# Mutating a minibinder against an outer membrane beta-barrel protein

The target is an outer membrane protein beta-barrel domain-containing protein from Cytophagales.

Target sequence: MFLVINCLFQVESFGQEVDTLKNLSATKVDTLKADKKSAWKPVLYGLRVGVDLVYPVRRLINNDLEQYEITADLDLGRFMVVADYGIADYNLDHLSGSLMNISGSYFRVGGDVNFNIKDPRNFVMFVGLRYARAYYDSKFSYNYEDEFFGSVDQTDVDEGVNSRWFELNAGIKVGVLKNVFLGFTGRLAFLNRVNNASTNDAYRVPGYGINDGASWGFNYYVFYRIPFKQLQSNN

Starting minibinder sequence: DKEIVKALMKILKKLYKESDYKDYKVVKIIYKIIKKLFKKLMKKSDDDDDDEVIKLYYLAVFSLPFFYHVVFPQ

All structures and outcomes described here are computed predictions, and none has been tested by experiment.

## Y24V

With the starting design as the template, the binder loop mutation Y24V is predicted to leave binding about the same. The tyrosine rests against I61 in a target helix, whereas the shorter valine makes no lasting contact with the target. That hydrophobic contact appears to be dispensable, and the template is kept.

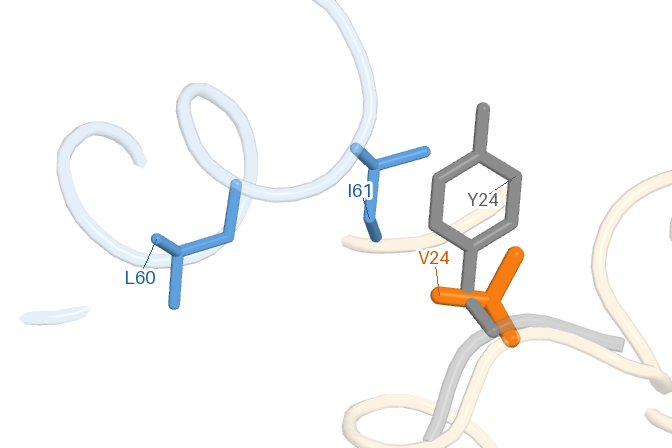
Y24V near target L60 and I61, with the old side chain in gray, the new one in orange and target residues in blue. Dashes in these pictures mark polar contacts in a single prediction; the text counts only contacts that most of the models share.

## P73G

P73G, in the binder's C-terminal tail, makes little difference to predicted binding. Proline and glycine both only graze target R58. Elsewhere, binder L59 picks up target F184 and binder H69 picks up target V54, without evident benefit. The template retains P73.

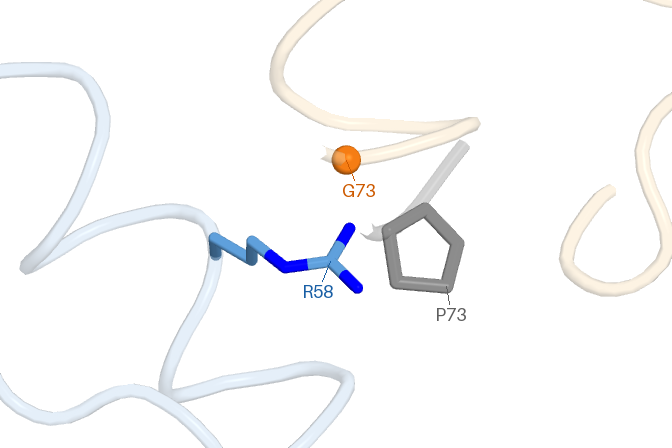
P73G beside target R58.

## Y24T

The Y24T mutant is predicted to bind about as well as the template. Threonine only brushes target I61, against which the tyrosine ring lies. Since a small polar residue and a small nonpolar one both serve, this position does not seem to need a ring. Y24 stays.

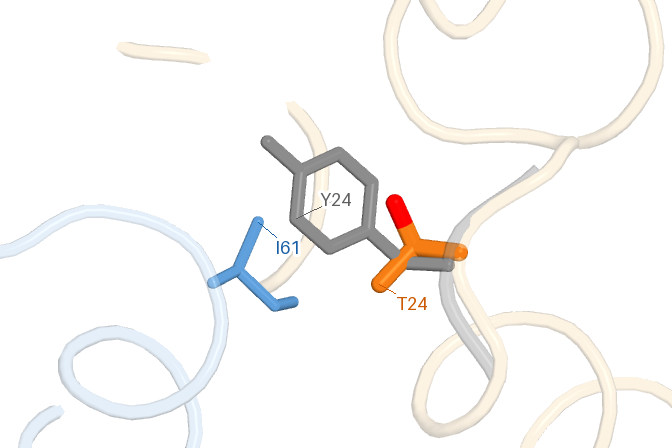
Y24T beside target I61, with the old binder laid onto the new pose.

## Y58K and P65W

Together, Y58K and P65W in binder helix 3 are predicted to weaken binding. In the template, Y58 lies against the target strand residues F123 and M125, and P65 lightly touches target F218. The mutant cannot be placed reliably on the target. A charge beside hydrophobic residues could be responsible, as could the bulk of tryptophan, but the pair does not separate these effects. Neither mutation is kept.

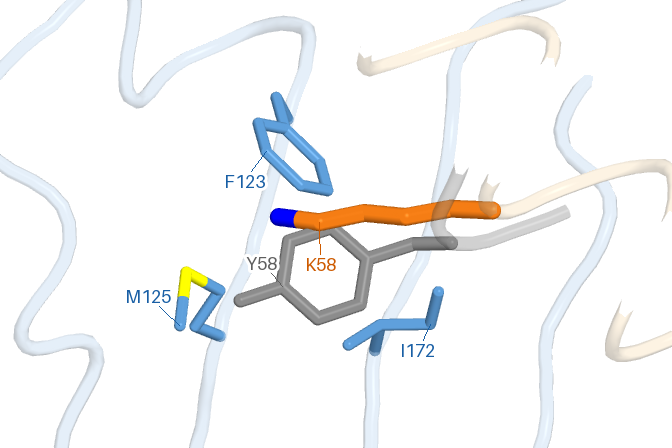
Y58K with target F123, M125 and I172.

## F66L

F66L, also in helix 3, brings a large predicted loss of binding. The phenylalanine sits between L53 and V54 of a target helix and Y220 of a target strand; with leucine, no dependable binding mode emerges. Leucine is also hydrophobic, so the site probably needs the size or flat face of the ring. The template keeps F66.

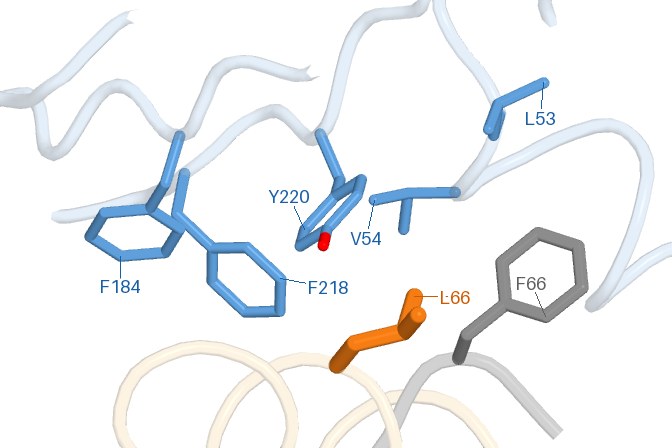
F66L among target L53, V54, F184, F218 and Y220.

## L8M and S63H

The mutant combining L8M and S63H is predicted to bind far more tightly. Position 8, in helix 1, has no persistent target contact as leucine or methionine. S63, in helix 3, has none either, but H63 reaches target F184 and Y220 and forms a hydrogen bond with Y220. Histidine suits such a spot, offering a flat ring to aromatic neighbors and a nitrogen to the tyrosine hydroxyl.

Other contacts shift too: binder L59 moves from target V174 to F184, and binder F66 leaves target L53. The new histidine contacts are a plausible source of the gain, although neither mutation is tested alone. Both enter the new template.

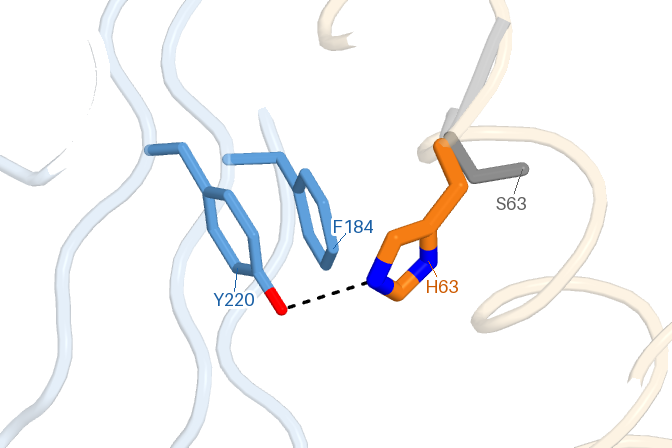
S63H with target F184 and Y220.

## V70A

On this template, V70A in helix 3 is predicted to weaken binding greatly. The valine meets V57 on a target helix, while the alanine mutant has no well-defined position on the target. Removing the valine's methyl branches probably leaves a gap where the helices need to fit closely. V70 is retained.

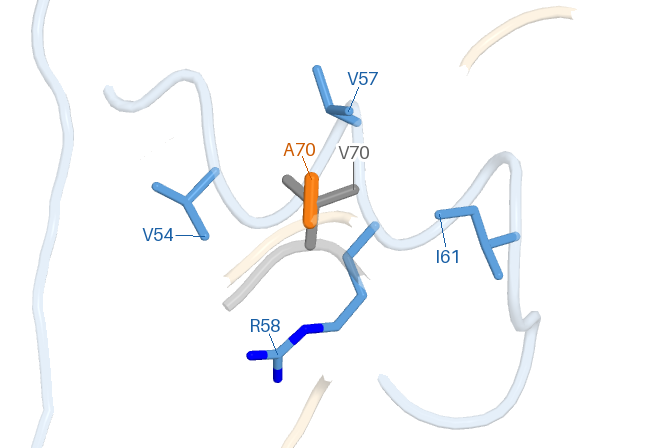
V70A near target V54, V57, R58 and I61.

## H63Y

A large predicted loss of binding follows from H63Y. Histidine lies against target F184 and Y220 and hydrogen bonds to the latter; the tyrosine mutant's placement is too uncertain to assign contacts. Tyrosine also has a ring and a polar group, but it is longer, which suggests that size and hydrogen bond geometry matter here. H63 stays in the template.

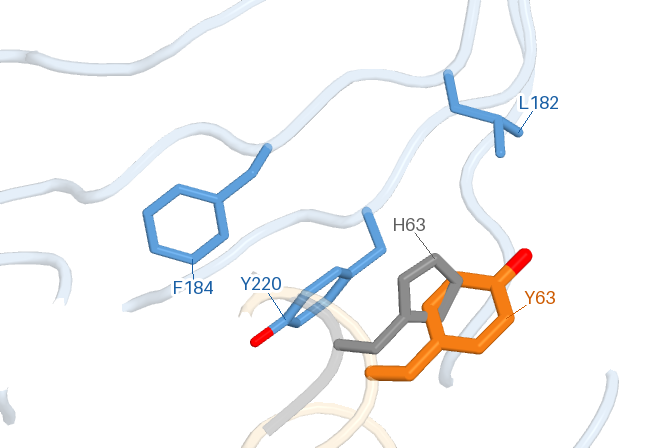
H63Y with target L182, F184 and Y220.

## F62G and H69E

Making F62G and H69E together in helix 3 leaves predicted binding about level. F62 covers target I172 and F184, whereas glycine only skims target F184 and F218. E69 preserves the histidine's contact with target F218 and its backbone hydrogen bond to target R58, and adds a salt bridge to that arginine.

The new charge pair might offset the lost packing, or both changes might matter little; this mutant cannot distinguish the two. The template is unchanged.

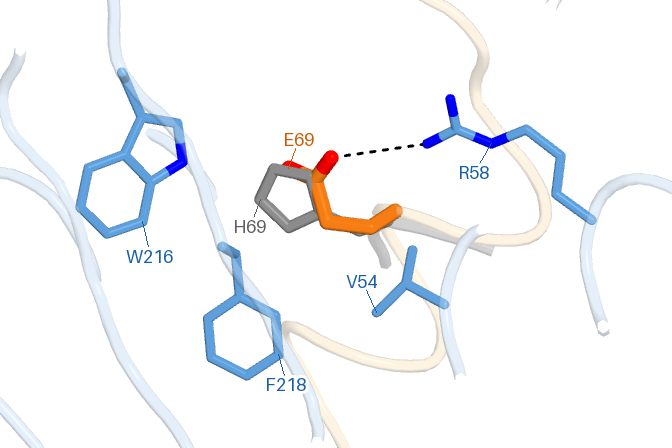
H69E among target V54, R58, W216 and F218.

## K55R

K55R in helix 3 is predicted to have essentially no effect on binding. Lysine and arginine each form a salt bridge with target D119 and lean on target F123, as expected of long side chains ending in a positive charge. They seem interchangeable here, and K55 remains.

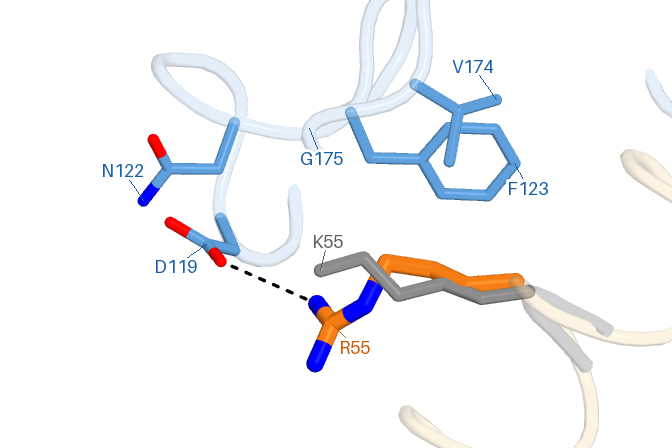
K55R with nearby target residues, including D119 and F123.

## Y58I

The Y58I mutant is predicted to bind more weakly. Tyrosine spans target F123 and M125, while isoleucine keeps F123 but contacts target I172 in place of M125. Nearby, binder K55 gives up target D119 and F123 for a hydrogen bond to the backbone of target G175, and binder H69 loses its backbone hydrogen bond to target R58. A shorter, branched side chain may cover this patch less well than a ring. The mutation is dropped.

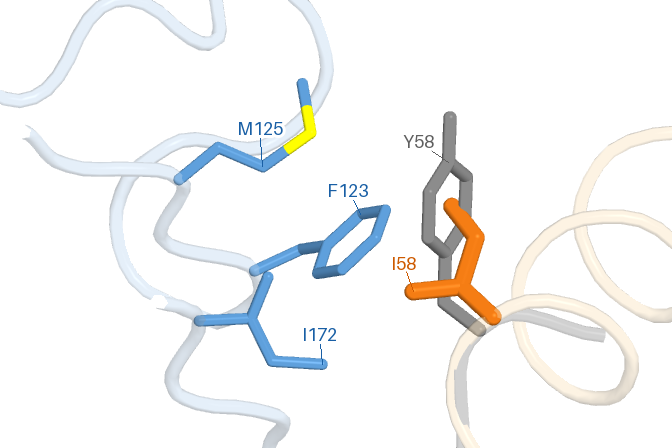
Y58I with target F123, M125 and I172.

## Y58V

Y58V is predicted to weaken binding. Like isoleucine, valine holds on to target F123 and trades target M125 for I172, but this time the other contacts stay as they are. The shared feature suggests that losing the ring and its reach to M125 is itself costly. The template keeps its tyrosine.

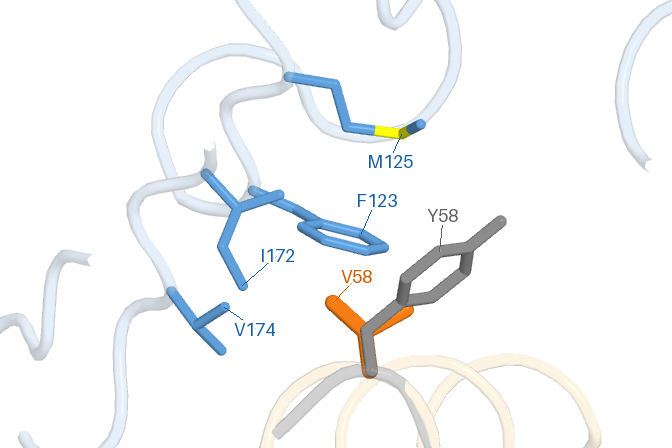
Y58V with target F123, M125, I172 and V174.

## I30Y and Y58Q

Pairing I30Y in helix 2 with Y58Q gives a large predicted loss of binding. In the template, I30 makes only glancing contact with target V57, and Y58 covers target F123 and M125. The mutant finds no convincing fit. Polar glutamine may suit that hydrophobic patch poorly, and tyrosine at position 30 may crowd the interface, but the share of each is unknown. Both are discarded.

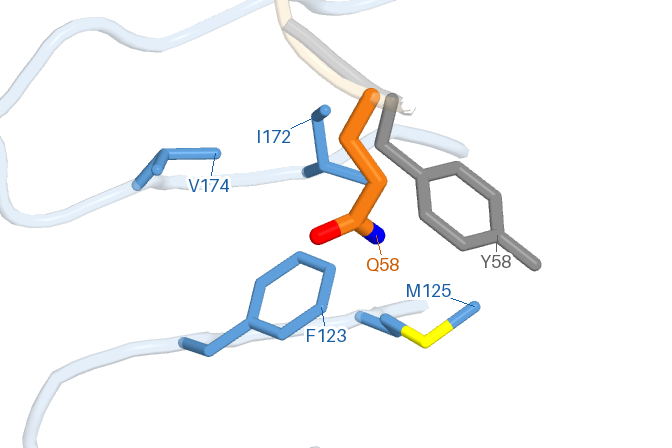
Y58Q near target F123, M125, I172 and V174, with the mutant laid onto the template's pose.

## F66M

With F66M, the binder is predicted to bind much more weakly. In the current template, F66 touches target V54, F218 and Y220; methionine retains only Y220. Taken with F66L, this suggests that an aliphatic side chain cannot replace the ring in bridging the target's helix and strand. F66 is kept.

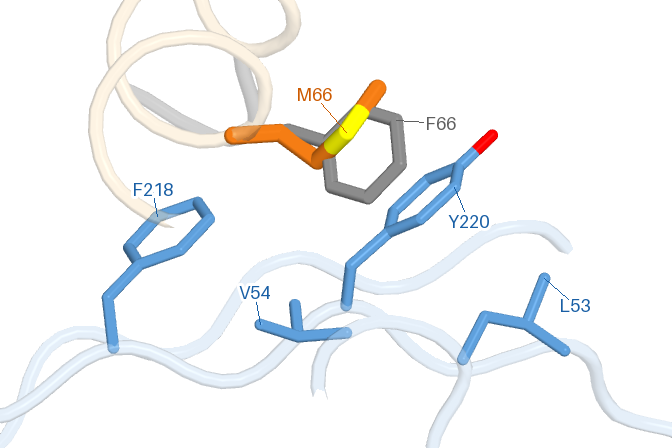
F66M among target L53, V54, F218 and Y220.

## F62G

F62G alone produces no appreciable change in predicted binding. The ring's packing against target I172 and F184 again gives way to slight contact with target F184 and F218, and binder H69 loses its backbone hydrogen bond to target R58.

Removing the ring therefore seems to need no compensation, which implies that the E69 salt bridge adds little in the earlier double mutant. The template retains F62.

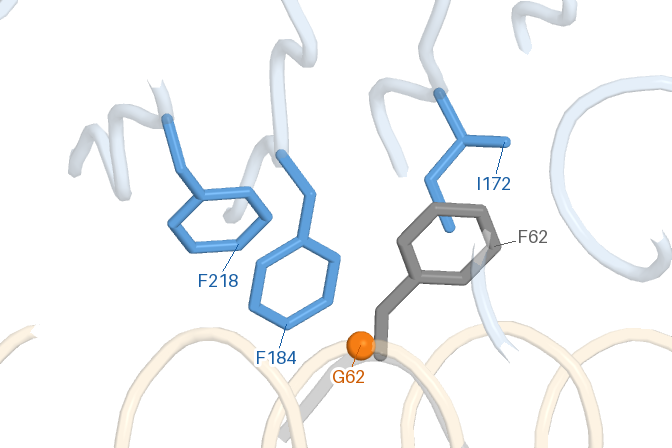
F62G with target I172, F184 and F218.

## P65M

P65M in helix 3 is predicted to strengthen binding. Both the template's proline and the new methionine lie against target F218, so the contact changes are elsewhere. Binder L59 regains target V174 and binder F66 adds target V57, while the losses include the salt bridge from binder K55 to target D119.

Proline lacks the amide hydrogen needed for regular helical hydrogen bonding, so replacing it may let the helix settle better against the target, although the contacts do not establish this. The mutant becomes the template.

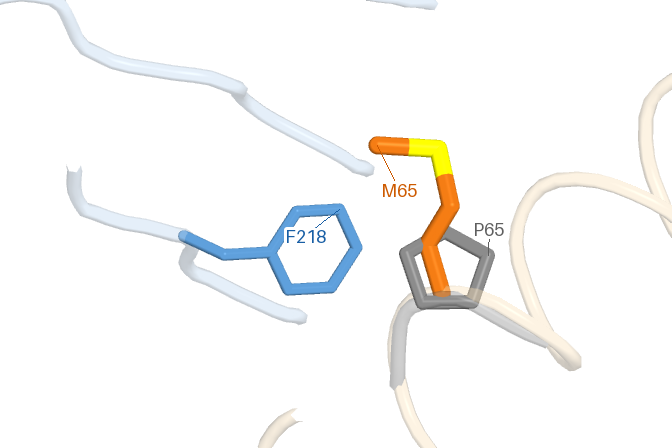
P65M beside target F218.

## V71L

V71L, near the end of helix 3, yields a predicted gain in binding. Valine has no consistent target contact, whereas the longer leucine just reaches target R58 and I61. Binder Y21 also gains contact with target N62, and binder V70 with target V54. Leucine's own light contacts hardly explain the result; its greater preference for helices may help seat its neighbors. V71L is carried forward.

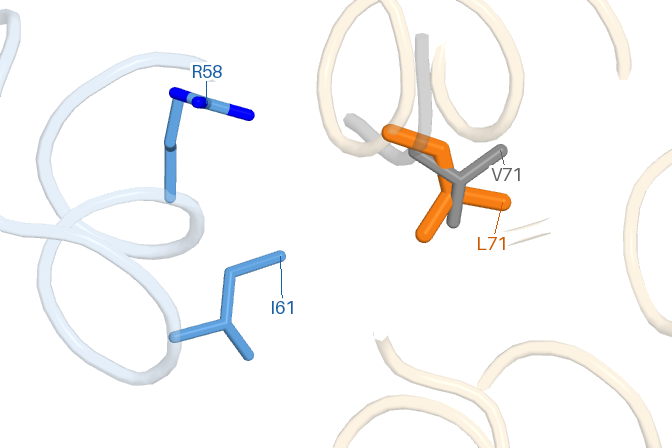
V71L near target R58 and I61.

## The resulting design

The best design overall carries L8M, S63H, P65M and V71L. It is predicted to bind far more tightly than the starting design, and its interface is modelled with confidence.

Final sequence: DKEIVKAMMKILKKLYKESDYKDYKVVKIIYKIIKKLFKKLMKKSDDDDDDEVIKLYYLAVFHLMFFYHVLFPQ

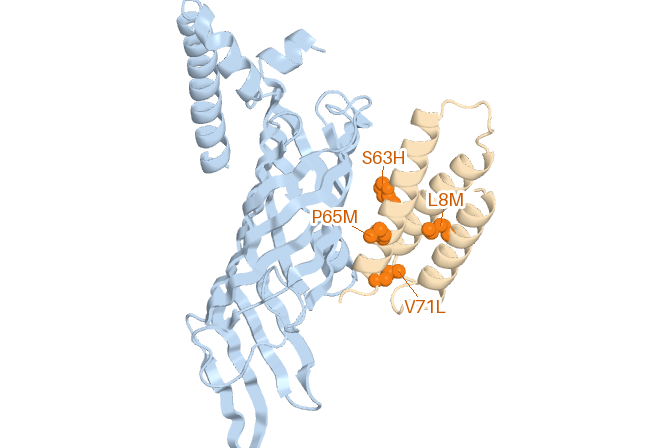
The whole final complex, with the target in pale blue, the binder in pale orange and the side chains that differ from the start as orange spheres.

## What this target wants from a binder

The predictions favor a largely hydrophobic binder helix lying against both the target's strands and its helical residues V54 and V57. Along that helix, they favor phenylalanine at 66 to bridge those residues to target F218 and Y220, valine at 70 against target V57, and tyrosine at 58 to reach target M125. Histidine at 63 fits against target F184 and hydrogen bonds to target Y220, though its predicted gain is seen only alongside L8M. Methionine at 65 and leucine at 71, both good helix formers, are preferred to proline and valine respectively.

The changes to avoid are aliphatic replacements for the rings at binder positions 58 and 66, alanine at 70 and tyrosine at 63. Lysine and glutamine at 58 also look unfavorable, but each is seen only in a double mutant.

Binder positions 24, 55, 62 and 73 tolerate the substitutions tried, and an added salt bridge from position 69 brings no evident predicted gain. Contact alone is thus a poor guide to importance: binder F62 and F66 both lie against the target, yet predicted binding survives removal of the ring at 62 and depends strongly on the ring at 66.